An isoleucine on a helix near the C-terminus sat at the centre of the binding site on this target, an EVE domain-containing protein from Priestia. The binder was a nanobody. All structures and binding effects were computed rather than measured.

Target sequence: MHYIYIINDFLVTDQDKIKAEEIVKILLNKKIWVYTPSTPNLKKMQPEDKVVVYMAGEKRKKFVGYFEIAEDINKHNFNGNTEEEEYIFNLFPLAASIKNIQLFETPIYIKDIKNDLEFIKDKKNYGVFLRSSVRAVSEKDFERILIHTN

Starting nanobody: QVQLQESGGGLVQAGGSLRLSCAASGRTFDIRLMGWFRQAPGKEREFVAAINWNSGNTYDADSVKGRFAISRDNAKNTVYLQMNSLKPEDTAVYYCAAVVLVLIGGIHYLRRYWGQGTQVTVSS

Predicted structure:
Amino acid sequence: MHYIYIINDFLVTDQDKIKAEEIVKILLNKKIWVYTPSTPNLKKMQPEDKVVVYMAGEKRKKFVGYFEIAEDINKHNFNGNTEEEEYIFNLFPLAASIKNIQLFETPIYIKDIKNDLEFIKDKKNYGVFLRSSVRAVSEKDFERILIHTN
Amino acid sequence: QVQLQESGGGLVQAGGSLRLSCAASGRTFDIRLMGWFRQAPGKEREFVAAINWNSGNTYDADSVKGRFAISRDNAKNTVYLQMNSLKPEDTAVYYCAAVVLVLIGGIHYLRRYWGQGTQVTVSS
Repeated sequence: MHYIYIINDFLVTDQDKIKAEEIVKILLNKKIWVYTPSTPNLKKMQPEDKVVVYMAGEKRKKFVGYFEIAEDINKHNFNGNTEEEEYIFNLFPLAASIKNIQLFETPIYIKDIKNDLEFIKDKKNYGVFLRSSVRAVSEKDFERILIHTN
Repeated sequence: QVQLQESGGGLVQAGGSLRLSCAASGRTFDIRLMGWFRQAPGKEREFVAAINWNSGNTYDADSVKGRFAISRDNAKNTVYLQMNSLKPEDTAVYYCAAVVLVLIGGIHYLRRYWGQGTQVTVSS
């Protein structure tokens, strides 16, 4: 199966946040992804499923990388080496190892490819289709993301 | 570095056929995807077709579905676009694209390469 993982800034307090770029950096460096029991498609995701990562937010709105799920999603007992890591691991009690991590050397911006994507059913309000943390997509749309350049 | 060379463009009457080729050379060991884009005068470049290099699965734009077929020859690092039932609206410069896995500083990246393009002109 094929999924888009959607990440935005993670608000810690009214005054404090962890930026999406830092969250992705932490998770990819540790070769894991993290989840909650309420994550969409949680029970459907399996080892070998393919993922592209989308960074939401006004100044981002871009696909940044690819990976594959390496194991079943389960509870974890991770400890962070920093305050940010510890906060992330406490708030996201489920994890899976990931493999075959590949970054896009040039990010792929949704505005440049939205017209070619079938799951984007309203091209003016494309953001509504990228609001959940995990979205299932067809193989066709997944590969259209990977090949599309601008 | 990967170089892409398109060939097979030209002038053809509506209803006719052409076959484009794109040969990849250089460091081609880790091609993930190859495909075709096109750009008509005054318009933005648009996706036409792609092929996954490992699986051979193909993906077509709706505007060419049923008329164009992408294929590959892995031994020659070459992708082909068979264009049938050509219409004046298919007139464009056709660009080959490749997505290649590269390793830089211990990190795997996907890098995109473009060909120089080949002109296809469909006349009535």

Numbering is sequential along each chain, not an antibody scheme. At the start, binder Leu33, Phe37, Phe47, Ala50 and Val99 surrounded that isoleucine, target Ile147, while CDR3 paired backbone to backbone with target Leu103 and Glu105.

## L101V/I107Q/H108N

With L101V/I107Q/H108N in CDR3, predicted binding went up, and this mutant became the incumbent. Val101 only grazed target Gln102, where leucine had packed, while Gln107 and Asn108 kept their predecessors' contacts with the target's Gln102–Leu103 strand. Nearby CDR3 contacts were both gained and lost, so neither the cause nor the responsible mutation was clear.

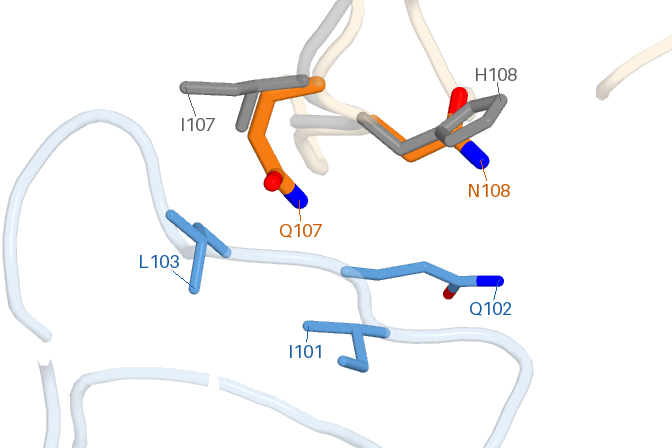
H108N and I107Q beside target Ile101, Gln102 and Leu103, with old side chains gray, new ones orange and target residues blue. These views use one predicted model apiece and draw its polar contacts as dashes; a bond that most other predictions lack is treated as absent in the text.

## F29D

In simulations, the CDR1 mutant F29D bound about as favorably as the incumbent and was not kept. Neither side chain touched the target steadily, which probably explained the tolerance.

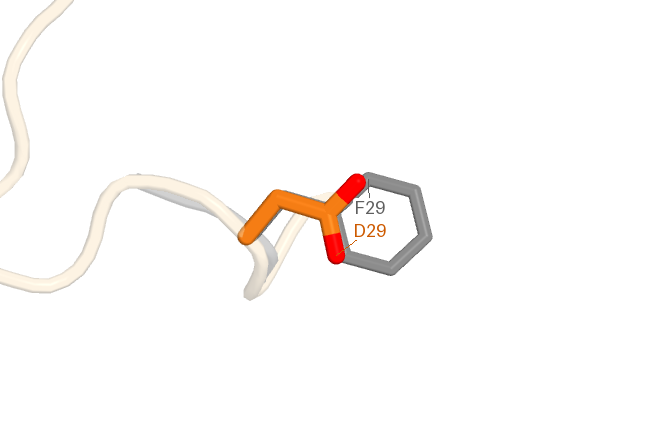
F29D, with no target residue close enough to draw.

## Y59N

The complex bearing Y59N in CDR2 was likely tighter, and the mutation was carried forward. Tyrosine had hydrogen-bonded to target Glu139 and lain along the helix. Asparagine instead bonded to target Arg144 and the Lys140 backbone, while binder Asn52 gained a bond to target Glu143. A short amide apparently suited this charged surface better.

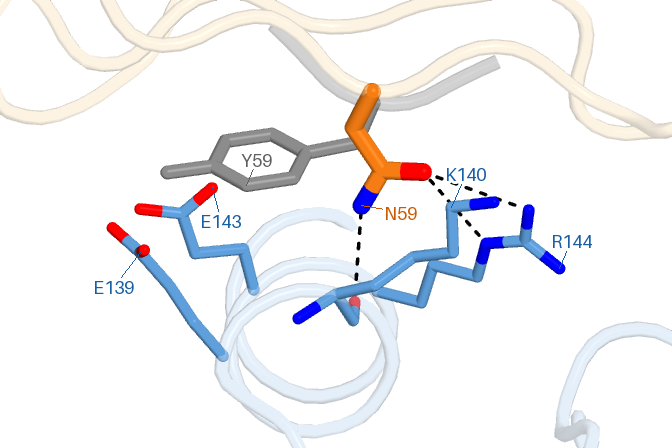
Y59N against target Glu139, Lys140, Glu143 and Arg144.

## G35F

G35F in CDR1 severely compromised predicted affinity and was dropped. Glycine had just reached target Ile147, and the mutant could not be placed reliably. The ring probably took space that the isoleucine needed.

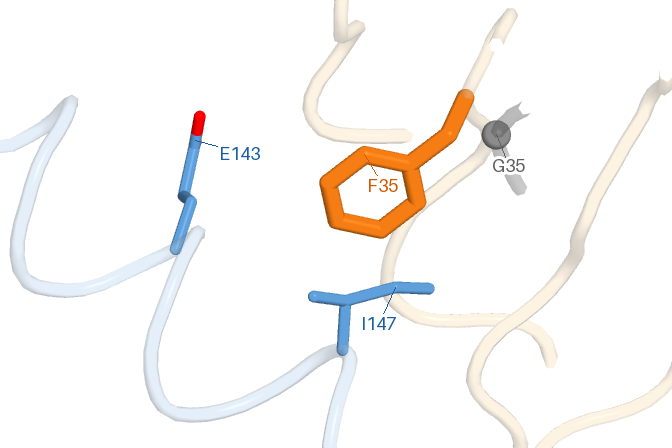
G35F near target Glu143 and Ile147.

## R32Q/N52S

Computed binding went down with R32Q/N52S, so the incumbent stood. In CDR1, Gln32 lost arginine's packing against target Tyr66 and its hydrogen bond to target Gln102. In CDR2, the shorter Ser52 no longer bonded to target Glu143. Either loss could have been responsible.

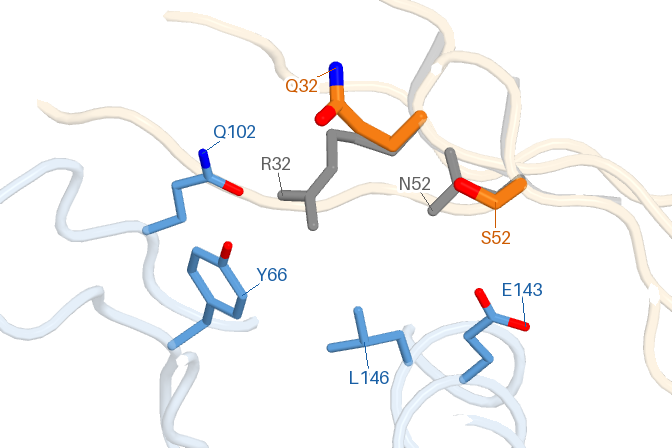
R32Q and N52S with target Tyr66, Gln102 and Glu143.

## N59Y/N108D

The modelled N59Y/N108D mutant bound far less favorably than the incumbent and was discarded. Restoring tyrosine undid the hydrogen bonds gained with Asn59, which plausibly explained part of the drop. Asp108 in CDR3 kept asparagine's contacts, so any cost of its charge remained unresolved.

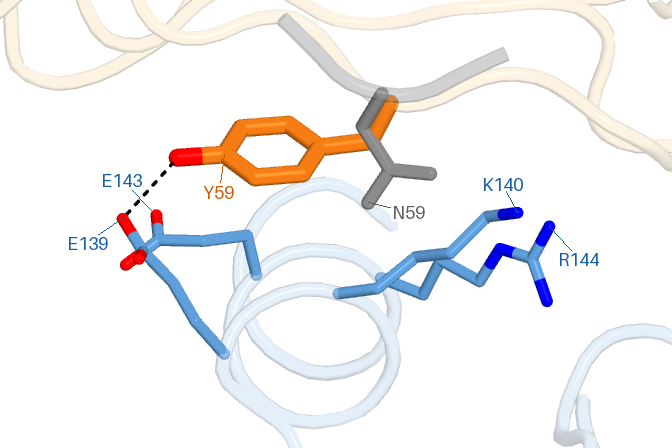
N59Y against target Glu139, Lys140, Glu143 and Arg144.

## S55N/N57G

With S55N/N57G in CDR2, the complex was likely tighter, making this the new incumbent. Asn55 brushed target Glu139, which serine had not steadily reached, and Gly57 gave up a hydrogen bond to that glutamate. These contacts did not explain the gain, though glycine may have eased the loop's turn.

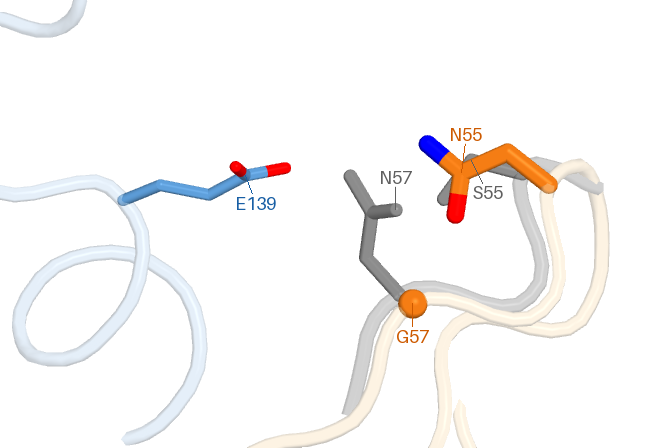
S55N and N57G near target Glu139.

## N55Y

N55Y reduced predicted affinity and was not retained. Tyrosine rested against target Glu139 more fully than asparagine had, but covering a carboxylate without a compensating hydrogen bond may have cost more than the packing returned.

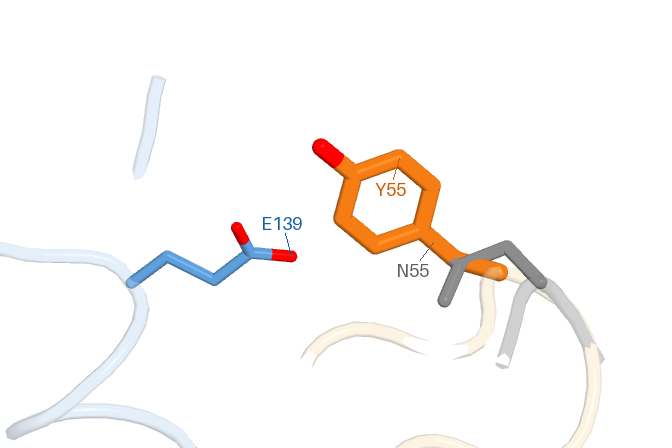
N55Y beside target Glu139.

## L33K/L110Y

Predicted binding fell sharply with L33K/L110Y, leaving the incumbent in place. Lys33 in CDR1 formed a salt bridge with target Glu143 but lost leucine's contact with target Ile147. Tyr110 in CDR3 kept the old contacts, while binder Arg32 let go of target Tyr66 and Gln102. Lost hydrophobic cover or added bulk may have outweighed the new charge pairing.

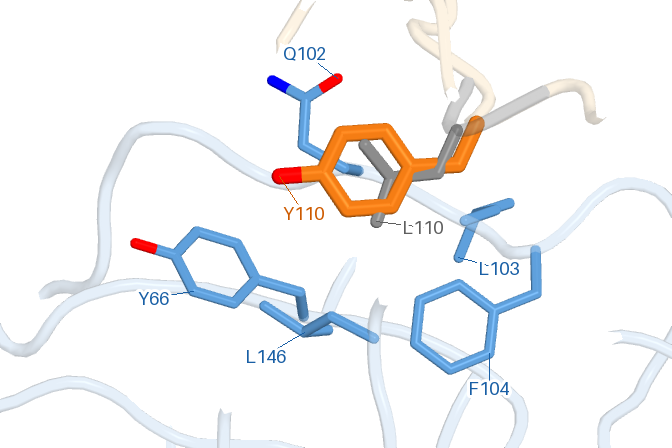
L110Y among target Tyr66, Gln102, Phe104 and Leu146.

## A50G/R112N

In simulations, A50G/R112N bound about as favorably as the incumbent and was not adopted. Gly50 in CDR2 shed only a marginal contact with target Ile147. Asn112 in CDR3 lost arginine's packing against target Ile108 but still bonded to the target backbone around His148, which may have sufficed.

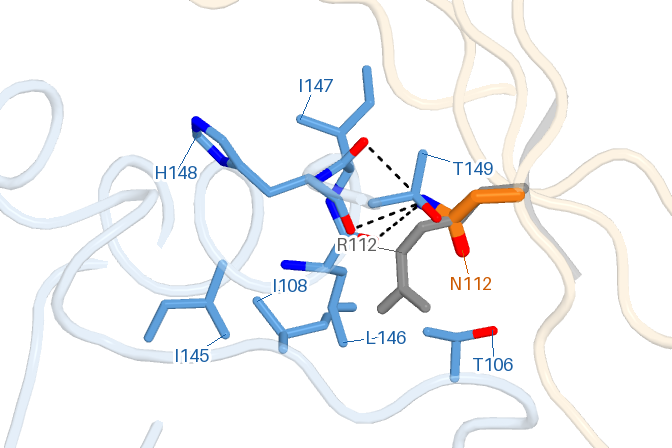
R112N near target Ile108, Ile147, His148 and Thr149.

## L33K/G35L/R111E

The complex bearing L33K/G35L/R111E was likely far looser, and the mutant was rejected. No dependable pose emerged, so only the old contacts offered clues. The CDR1 mutations put charge and bulk beside target Ile147, and the CDR3 mutation reversed the charge that had paired with target Glu105. Any of them could have hurt.

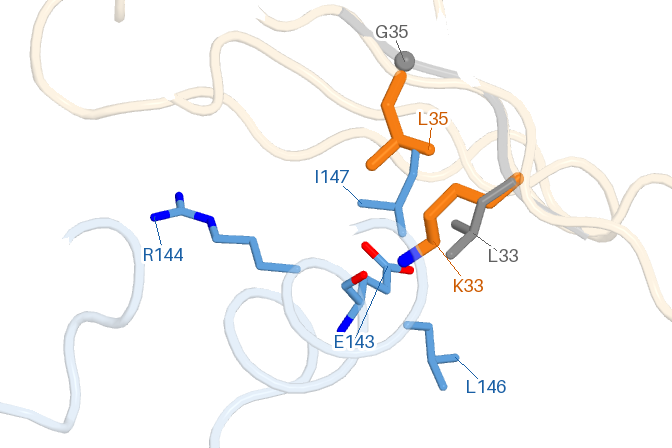
L33K and G35L laid onto the earlier design's pose, near target Glu143, Leu146 and Ile147.

## M34V

M34V in CDR1 left predicted affinity about the same, and methionine stayed. Both side chains only skimmed target Ile147, suggesting a minor role at the interface.

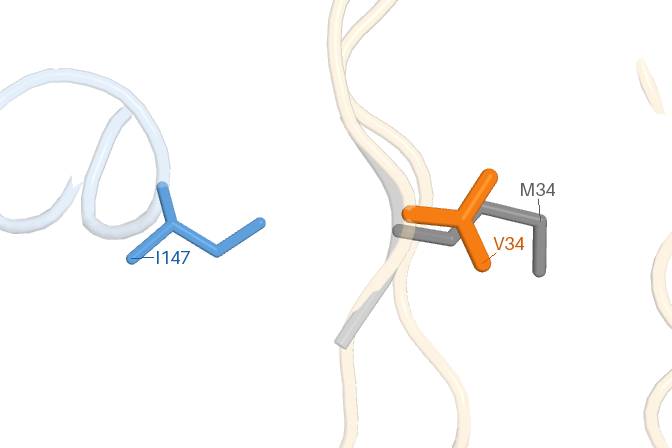
M34V near target Ile147.

## V99Y

With V99Y in CDR3, modelled binding dropped steeply, so valine remained. Tyrosine still touched target Ile147, adding a bond to its backbone and contact with target Thr149. However, binder Leu33 lost its packing against target Glu143, Leu146 and Ile147, as though the larger ring had pried it off the helix.

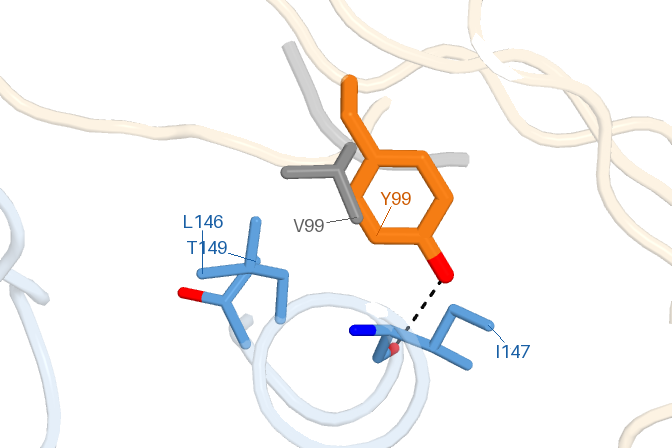
V99Y beside target Leu146, Ile147 and Thr149.

## N59S/L110D/R112K

The simulated N59S/L110D/R112K mutant bound far less favorably than the incumbent and was set aside. Ser59 lost asparagine's hydrogen bonds to the target helix. Asp110 kept the backbone pairing but lost contact with target Gln102 and put a charge against target Phe104, while Lys112 preserved much of arginine's role. The first two seemed likelier causes, though none was tested alone.

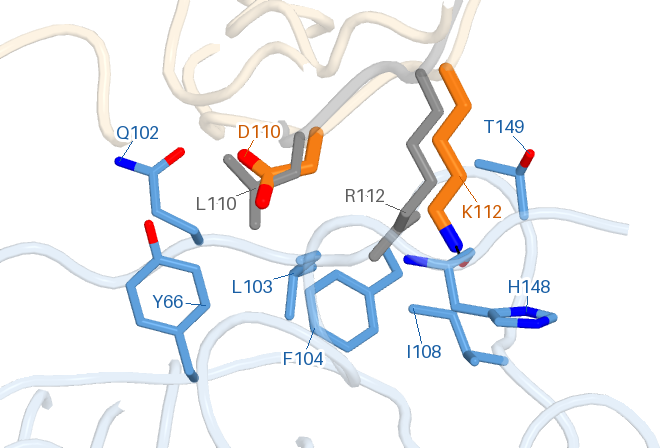
L110D and R112K with target Gln102, Phe104, Ile108 and His148.

## L110E/R112T

With L110E/R112T, the complex was likely much looser, and the incumbent held. The mutant had no trustworthy pose. Glutamate replaced the leucine that had lain against target Phe104, echoing the aspartate mutant, and threonine may have been too short to reach the target backbone around His148. Their effects could not be separated.

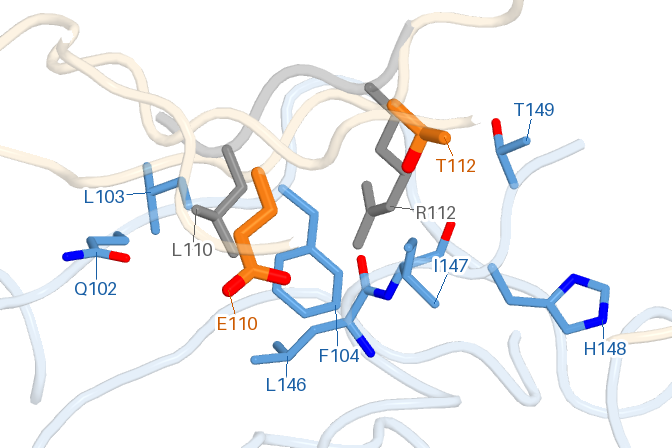
L110E and R112T laid onto the earlier design's pose, near target Gln102, Phe104, His148 and Thr149.

## What the predictions favored

The best design carried L101V/I107Q/H108N, Y59N and S55N/N57G, and was predicted to bind far better than the start.

Final sequence: QVQLQESGGGLVQAGGSLRLSCAASGRTFDIRLMGWFRQAPGKEREFVAAINWNNGGTNDADSVKGRFAISRDNAKNTVYLQMNSLKPEDTAVYYCAAVVVVLIGGQNYLRRYWGQGTQVTVSS

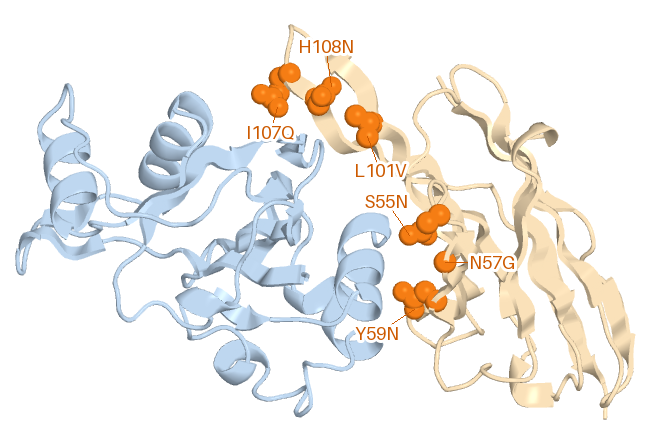
The final complex, with the target pale blue, the binder pale orange and side chains that differ from the start as orange spheres.

The predictions favored a snug hydrophobic pocket for target Ile147, built from binder Leu33, Phe37, Phe47 and Val99, with Gly35 leaving room. Along the charged face of that helix, they favored short amides, most clearly binder Asn59 and possibly Asn52.

At the target's strand, the best design kept CDR3 backbone pairing, with binder Leu110 against target Phe104, binder Arg111 bridging to target Glu105 and binder Arg32 bonding to target Gln102. Support for these three side chains came only from combined mutations.

The predictions disfavored aromatic bulk at binder positions 35, 55, 59 and 99 and, less certainly, charge at 33 or 110. Added polar contacts did not appear to repay lost packing around target Ile147.